The target is a bacteriocin immunity protein from Companilactobacillus.

Target sequence: MKTNQEKVDEMMNQLSTAFSDPEVKKYSELKDLIFKAATELEKNGNVDLVSSRLSKKMTIYYLSHKKEFPRAAVDLFNQISQRRMKYDSTALAAIMLPVVF

Starting binder sequence: SKEKLEKVLMRLRFLIIMARMFLSDIARSNENGDGDEEEREEDEMLAKMVLERLKEIFEENGSDDEIFKELKDQFKQFEKIKKKLMNQ

Here is the predicted structure of the unmutated complex.
Amino acid sequence: MKTNQEKVDEMMNQLSTAFSDPEVKKYSELKDLIFKAATELEKNGNVDLVSSRLSKKMTIYYLSHKKEFPRAAVDLFNQISQRRMKYDSTALAAIMLPVVF
Amino acid sequence: SKEKLEKVLMRLRFLIIMARMFLSDIARSNENGDGDEEEREEDEMLAKMVLERLKEIFEENGSDDEIFKELKDQFKQFEKIKKKLMNQ
Repeated sequence: MKTNQEKVDEMMNQLSTAFSDPEVKKYSELKDLIFKAATELEKNGNVDLVSSRLSKKMTIYYLSHKKEFPRAAVDLFNQISQRRMKYDSTALAAIMLPVVF
Repeated sequence: SKEKLEKVLMRLRFLIIMARMFLSDIARSNENGDGDEEEREEDEMLAKMVLERLKEIFEENGSDDEIFKELKDQFKQFEKIKKKLMNQ
């Protein structure tokens, strides 16, 4: 079981990796979202809250601009979205099936 | 072209991941019965928006259904799950 600081360090590494990616820097608004998430995480240490806020902002950005995300941004989204994927009900069983690539 | 098709498939897969995340959050909120109502409403809105975008892409690209079949099946399952979770 990871400590909160270990979770914060892990998420900070994920944000830094995406922020530093050459293809991500071509998308200034996406860089800004990632930078602001890292700033927020540094201030409050709340991985779950920052992950939820960032994933929602990335979703809204993606849907509003109809832009392709670079692979590093897709990877970041997947990393921050892996929270609560446990099966808890019959309805969740269908959701927990893996996406085929 | 082949590159255009692969781009559409990647877009569909990403939207499926988004839908999965928001529907999972809603399902967890329903089981706990104590979630933040504003957060739940936002999750419902985003799930609806993502699923609508999926529907639009499938309608724009429906002539190649065999390639999209697995993703369409997942989309149809998510629509059923959305209806159950937000029915009401």

All structures and binding outcomes here are computed predictions, and none comes from an experiment.

## Mutant 1: Ile81Trp

Ile81, in the binder's third helix, rests against target Ile95. With tryptophan there, predicted binding is weaker than for the starting design. The binder shifts, and the ring meets target Leu92 and Ala93 instead. It may be too bulky for the original seating.

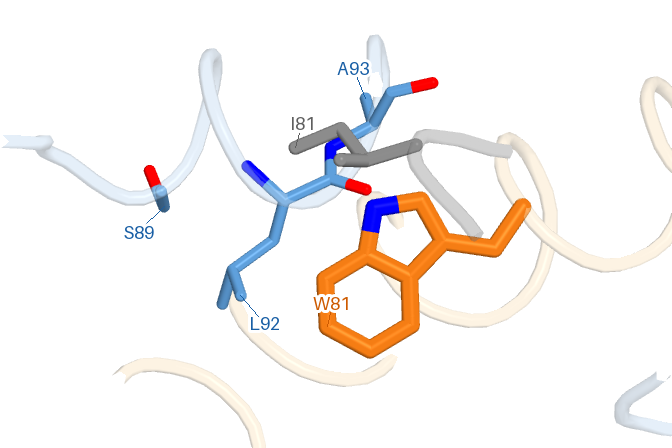
Ile81Trp near target Ser89, Leu92 and Ala93, with the old binder overlaid on the new pose; old side chains are gray, new ones orange and target residues blue. Throughout, dashed lines are the polar contacts of just the one model drawn; the text counts only contacts that most of the models share.

## Mutant 2: Leu15Val + Arg20Leu

In the binder's first helix, Leu15 contacts target Tyr62, while Arg20 lies along target Met85 and hydrogen-bonds to the Leu97 backbone. The predicted effect is negative. The binder moves, with Val15 still on Tyr62 and Leu20 only grazing target Met85, Leu92 and Ile95. Losing arginine's reach and hydrogen bond is a plausible cause, though valine may contribute.

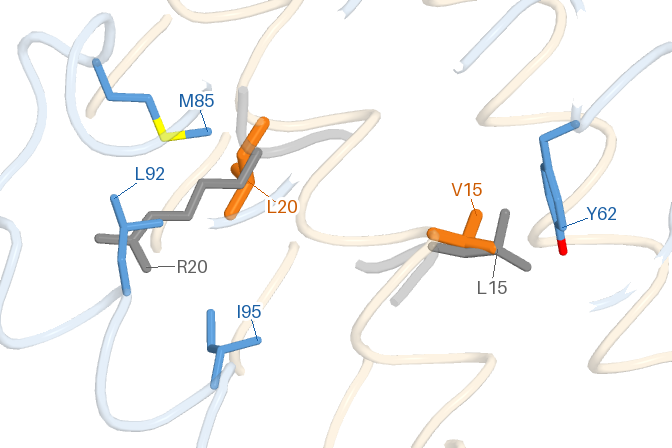
Leu15Val + Arg20Leu near target Tyr62, Met85, Leu92 and Ile95, with the old binder overlaid on the new pose.

## Mutant 3: Ala27Ser + Gln74Met

Binder Ala27 and Gln74 lightly brush target Leu92 and Pro98, respectively. The modelled interface deteriorates sharply. Neither new residue keeps a consistent hold on the target. Such faint lost contacts do not explain so large a drop, and the replacements cannot be separated.

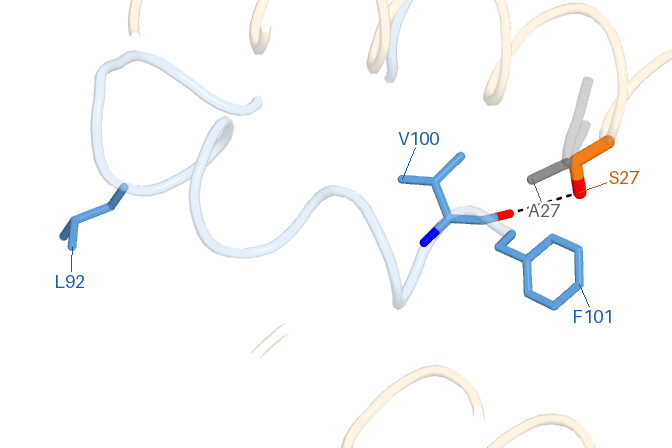
Ala27Ser near target Leu92, Val100 and Phe101.

## Mutant 4: Asp43Tyr + Gln77Trp

Asp43, in the binder's second helix, forms a salt bridge with target Lys56, and binder Gln77 skims target Ala94 and Leu97. Predicted binding comes out weaker. In a shifted complex, Tyr43 leans on Lys56 and hydrogen-bonds to target Ser52, while Trp77 bonds to target Thr90. These contacts may not repay the lost charge pair, or the added bulk may displace the binder.

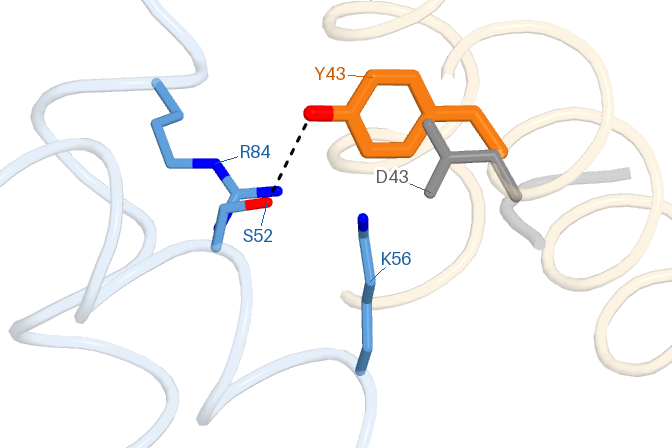
Asp43Tyr near target Ser52, Lys56 and Arg84.

## Mutant 5: Ile81Arg

This replacement puts a positive charge where binder Ile81 meets target Ile95. The predicted effect is strongly negative. The binder repositions, leaving Arg81 only a glancing contact with target Ala91. Together with the tryptophan result, this suggests that the greasy patch prefers a compact nonpolar partner.

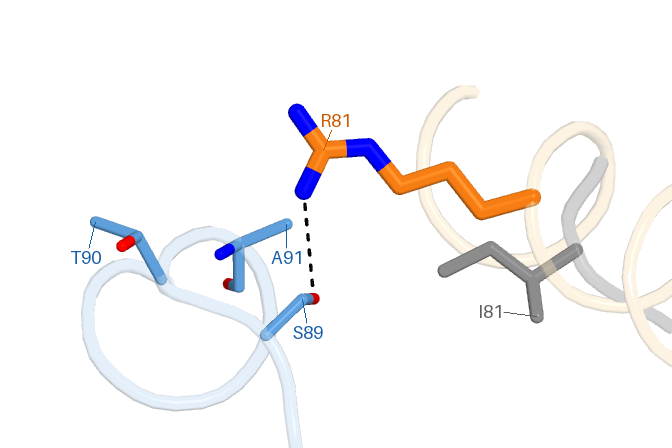
Ile81Arg near target Ser89, Thr90 and Ala91, with the old binder overlaid on the new pose.

## Mutant 6: Gln74Ala

Binder Gln74, in marginal contact with target Pro98, is now replaced on its own. Predicted binding is much weaker. Ala74 has no lasting partner on the target, and the binder changes position. Glutamine evidently matters, perhaps to the arrangement of the binder's helices, but the contacts do not show why.

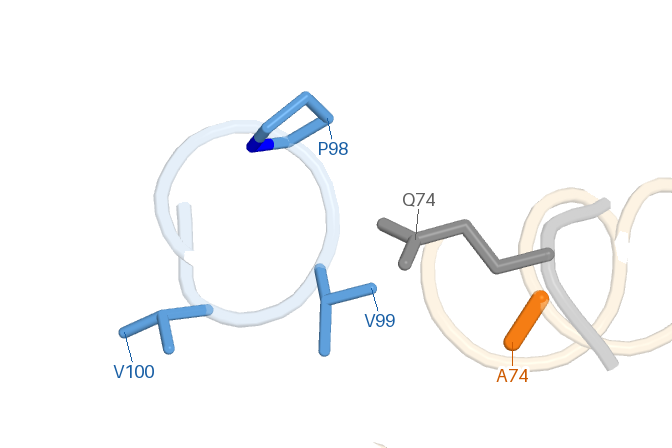
Gln74Ala near target Pro98, Val99 and Val100.

## Mutant 7: Arg13His

Binder Arg13 hydrogen-bonds to the backbone of target Val100 and lies against Phe101. With histidine, predicted binding is essentially unchanged, and the starting design remains the running best. His13 makes no persistent contact and the binder shifts, so this hold on the target's tail appears dispensable.

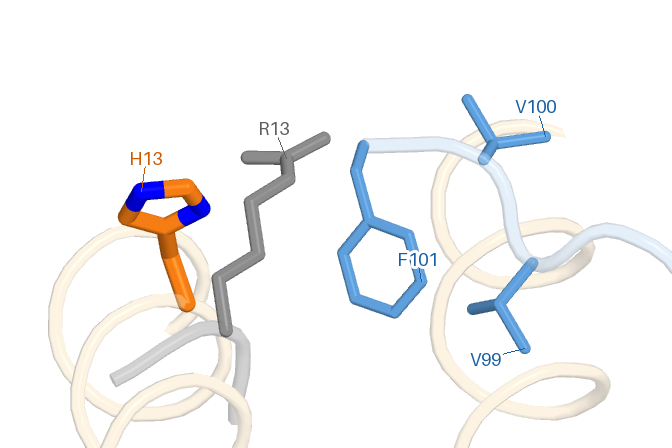
Arg13His near target Val99, Val100 and Phe101.

## Mutant 8: Met18Phe + Leu23Trp

Binder Met18 nestles among target Thr59, Tyr62 and Phe77, and binder Leu23 contacts target Ile95. The modelled interface deteriorates severely. The binder can no longer be placed reliably, so new contacts cannot be read. Swapping smaller, more pliable side chains for rigid rings may overcrowd the interface, and either could be responsible.

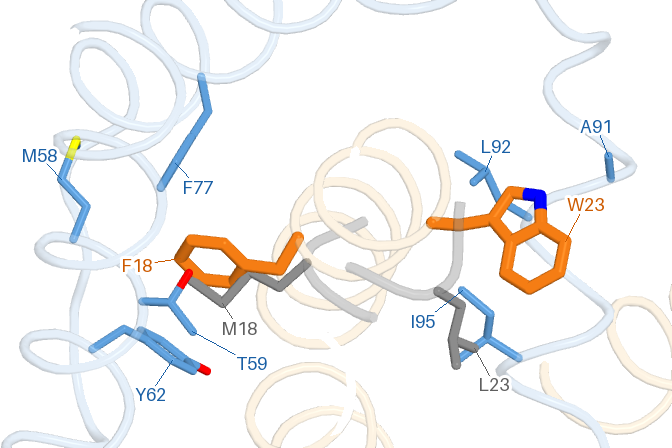
Met18Phe + Leu23Trp near target Thr59, Tyr62, Phe77, Leu92 and Ile95.

## Mutant 9: Phe14Leu

Binder Phe14 sits in a hydrophobic cluster of target Tyr62, Phe69, Val74 and Phe77. The modelled interface improves, and this mutant becomes the running best. Leu14 keeps the aromatic partners but lets go of Val74, and binder Lys7 leaves target Glu68. Leucine probably fits between the rings more easily while staying nonpolar.

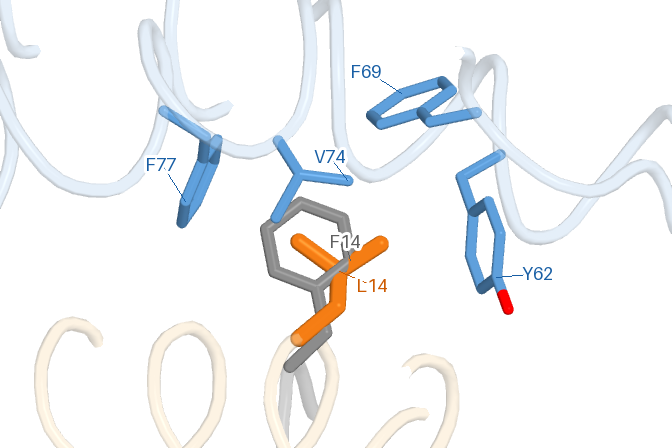
Phe14Leu among target Tyr62, Phe69, Val74 and Phe77.

## Mutant 10: Ile17Gln + Arg53Glu

Binder Ile17 contacts target Phe77. Binder Arg53 rests on target Leu63 and, in the starting design, also lies near the like-charged Lys66. Predicted binding is stronger, so both replacements join Leu14 in the running best.

Gln17 now meets target Met85, Glu53 only brushes Leu63, and binder Leu14 reaches Val74, while binder Arg11 loses its salt bridge to target Glu68. Glutamine may suit its new surroundings, and removing arginine may ease repulsion from the nearby target lysines. Neither can be credited alone.

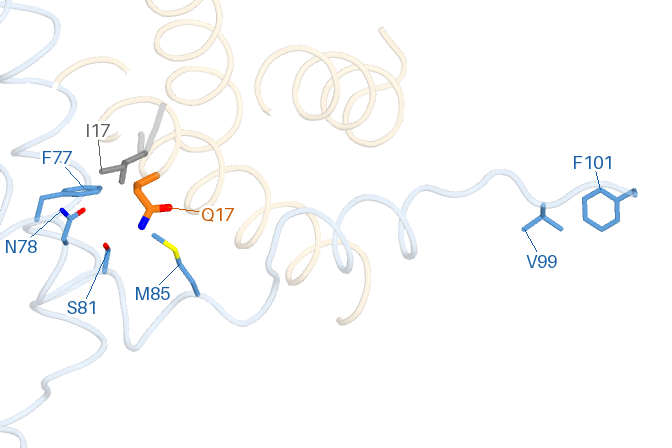
Ile17Gln near target Phe77, Asn78, Ser81 and Met85.

## Mutant 11: Arg20Leu

In the running best, binder Arg20 lies along target Met85 and Asp88 and hydrogen-bonds to Ser89. Leucine makes predicted binding far weaker. It contacts target Met85 and Tyr87 but cannot form the hydrogen bond. This isolated replacement agrees with mutant 2 and suggests a need for a long side chain with a polar tip.

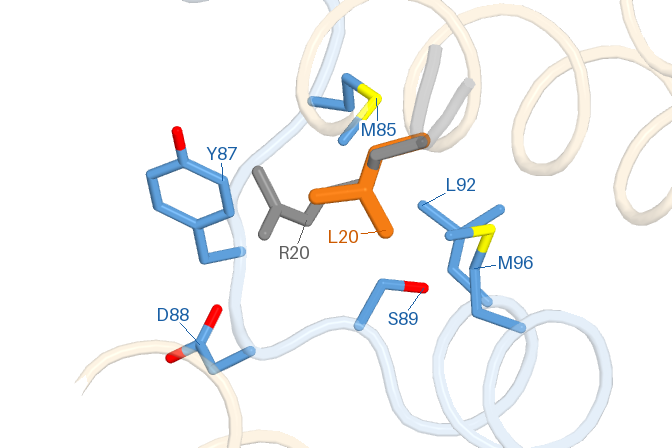
Arg20Leu near target Met85, Tyr87, Asp88 and Ser89.

## Mutant 12: Ile81Tyr

Binder Ile81 now sits against target Leu92, Ala93 and Met96. The predicted effect of tyrosine is negative. Tyr81 contacts target Leu92 and Ile95, while binder Arg20 loses its bond to Ser89 and binder Met10 leaves target Val74. As with tryptophan and arginine, a larger side chain seems to disturb the fit.

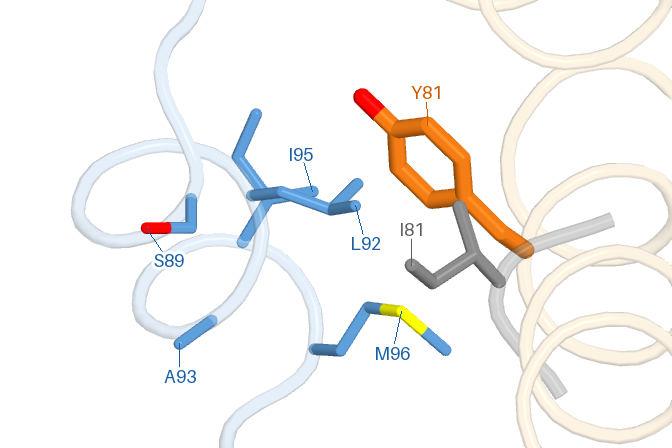
Ile81Tyr near target Leu92, Ala93, Ile95 and Met96.

## Mutant 13: Leu14Ile + Asp43Asn

Binder Leu14 fills the cluster of target Tyr62, Phe69, Val74 and Phe77, and binder Asp43 pairs with target Lys56. The modelled interface deteriorates. Ile14 misses Phe69, neutral Asn43 merely grazes Lys56, and binder Arg20 no longer bonds to target Ser89. Isoleucine's different branching, the missing charge or both could account for it.

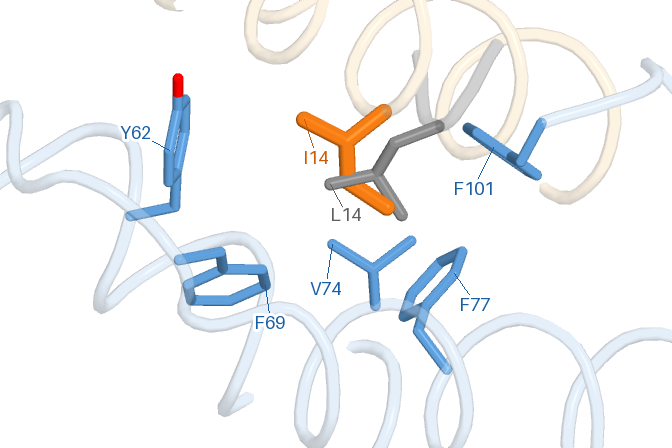
Leu14Ile among target Tyr62, Phe69, Val74 and Phe77.

## Mutant 14: Met10Ser + Gln74Ile

Binder Met10 contacts target Val74, whereas binder Gln74 has no regular partner on the target. The predicted effect is heavily negative. Neither new residue engages the target, and the binder moves, breaking its Arg20 bond to target Ser89 and its Ile81 contact with target Leu92. Serine may be too short, but the earlier Gln74Ala result makes the loss of glutamine a suspect too.

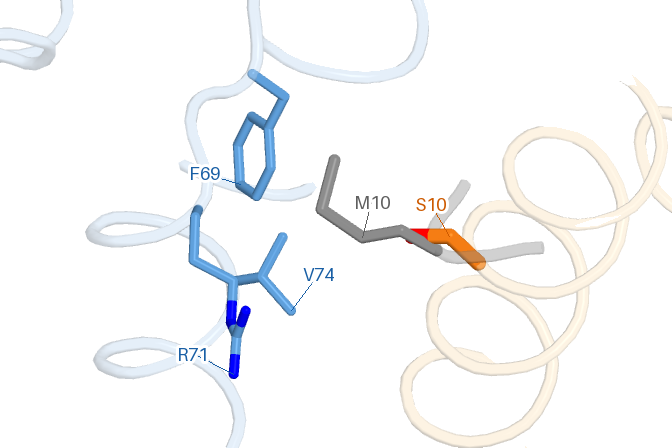
Met10Ser near target Phe69, Arg71 and Val74.

## Mutant 15: Arg11Lys

Binder Arg11 makes only light contact with target Tyr62 and Lys67. Predicted binding stays about level, and the running best is retained. Lys11 brushes the same residues, as might be expected for a similar side chain at the rim. Binder Gln17 leaves target Met85 without evident cost.

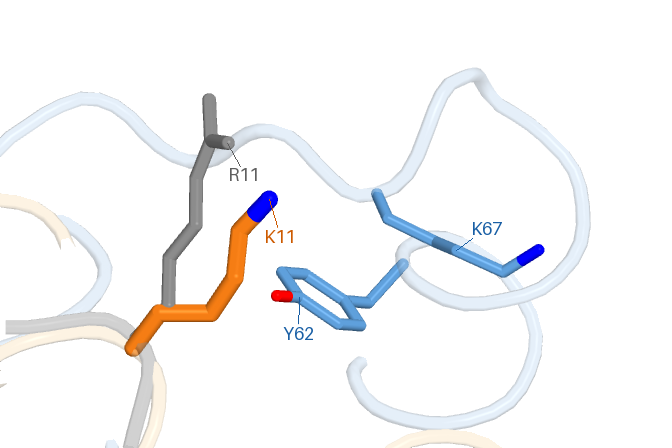
Arg11Lys near target Tyr62 and Lys67.

## Mutant 16: Leu46Tyr

Binder Leu46 lies against target Lys56 and Ile60. The predicted effect is neutral, and tyrosine is not carried forward. Tyr46 keeps Ile60, while binder Met21 and Asp25 take up contact with Lys56 and Met21 leaves target Phe77. Gains and losses may roughly cancel.

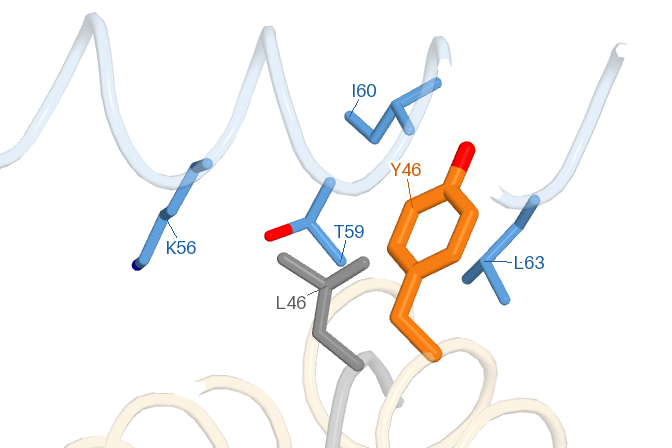
Leu46Tyr near target Lys56, Thr59, Ile60 and Leu63.

## Mutant 17: Glu53Ala

Binder Glu53 just reaches target Leu63. With alanine, the modelled interface is about as good as before, and the running best keeps glutamate. Ala53 skims target Leu63 and Lys67. A negative charge thus seems unnecessary here, and any benefit from Arg53Glu more likely came from removing arginine.

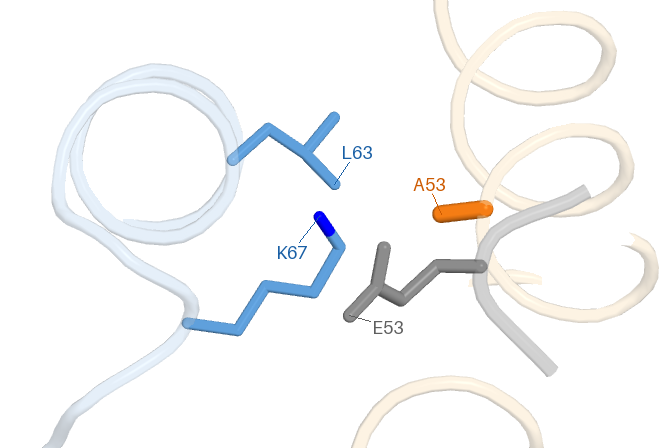
Glu53Ala near target Leu63 and Lys67.

## Mutant 18: Met10Leu + Leu23Gln

Binder Met10 rests on target Val74, and binder Leu23 grazes target Leu92. Predicted binding is considerably weaker. Leu10 still meets Val74, but Gln23 has no stable contact. The binder shifts, again losing its Arg20 bond to target Ser89 and its Ile81 contact with target Leu92. Leu23 may support this nonpolar region, though the replacement at position 10 could also be the cause.

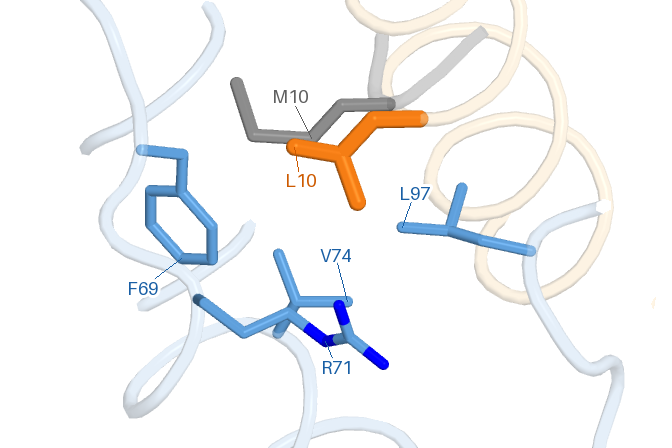
Met10Leu near target Phe69, Arg71 and Val74, with the old binder overlaid on the new pose.

## What the predictions favor

The best design overall is mutant 10, carrying Phe14Leu + Ile17Gln + Arg53Glu. Its predicted binding is much stronger than that of the starting design, and its interface is modelled with confidence.

Final binder sequence: SKEKLEKVLMRLRLLIQMARMFLSDIARSNENGDGDEEEREEDEMLAKMVLEELKEIFEENGSDDEIFKELKDQFKQFEKIKKKLMNQ

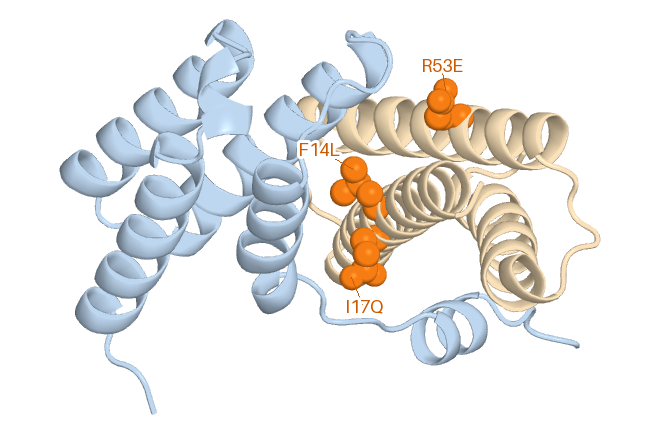
The final complex, with the target pale blue, the binder pale orange and side chains that differ from the start as orange spheres.

The predictions favor a nonpolar core on the binder's first helix. Leu14, Leu15, Met18, Met21 and Phe22 cover the target surface around Thr59, Tyr62, Phe69 and Phe77, with Met10 beside target Val74. Leucine is preferred to phenylalanine at position 14. On the third helix, compact Ile81 suits target Leu92, Ala93 and Met96 better than a large ring or arginine.

Polar contacts flank this core. Binder Arg20 reaches target Met85, Asp88 and Ser89, and its hydrogen bond to Ser89 disappears in several mutants with weaker predicted binding. Binder Glu39, Glu42 and Asp43 form salt bridges with target Lys56, and binder Asp25 with target Arg84. Keeping Asp43 looks prudent, although it is only replaced alongside other changes. Gln17 and Glu53 are favored as a pair, with alanine serving about as well at 53.

Binder positions 11, 13 and 46 tolerate the replacements tried. The predictions argue against putting leucine at 20, enlarging 81 or adding rings at 18 and 23 together, and they counsel caution at 10 and 23. They also favor keeping binder Gln74, since every mutant that replaces it has much weaker predicted binding despite how little it touches the target.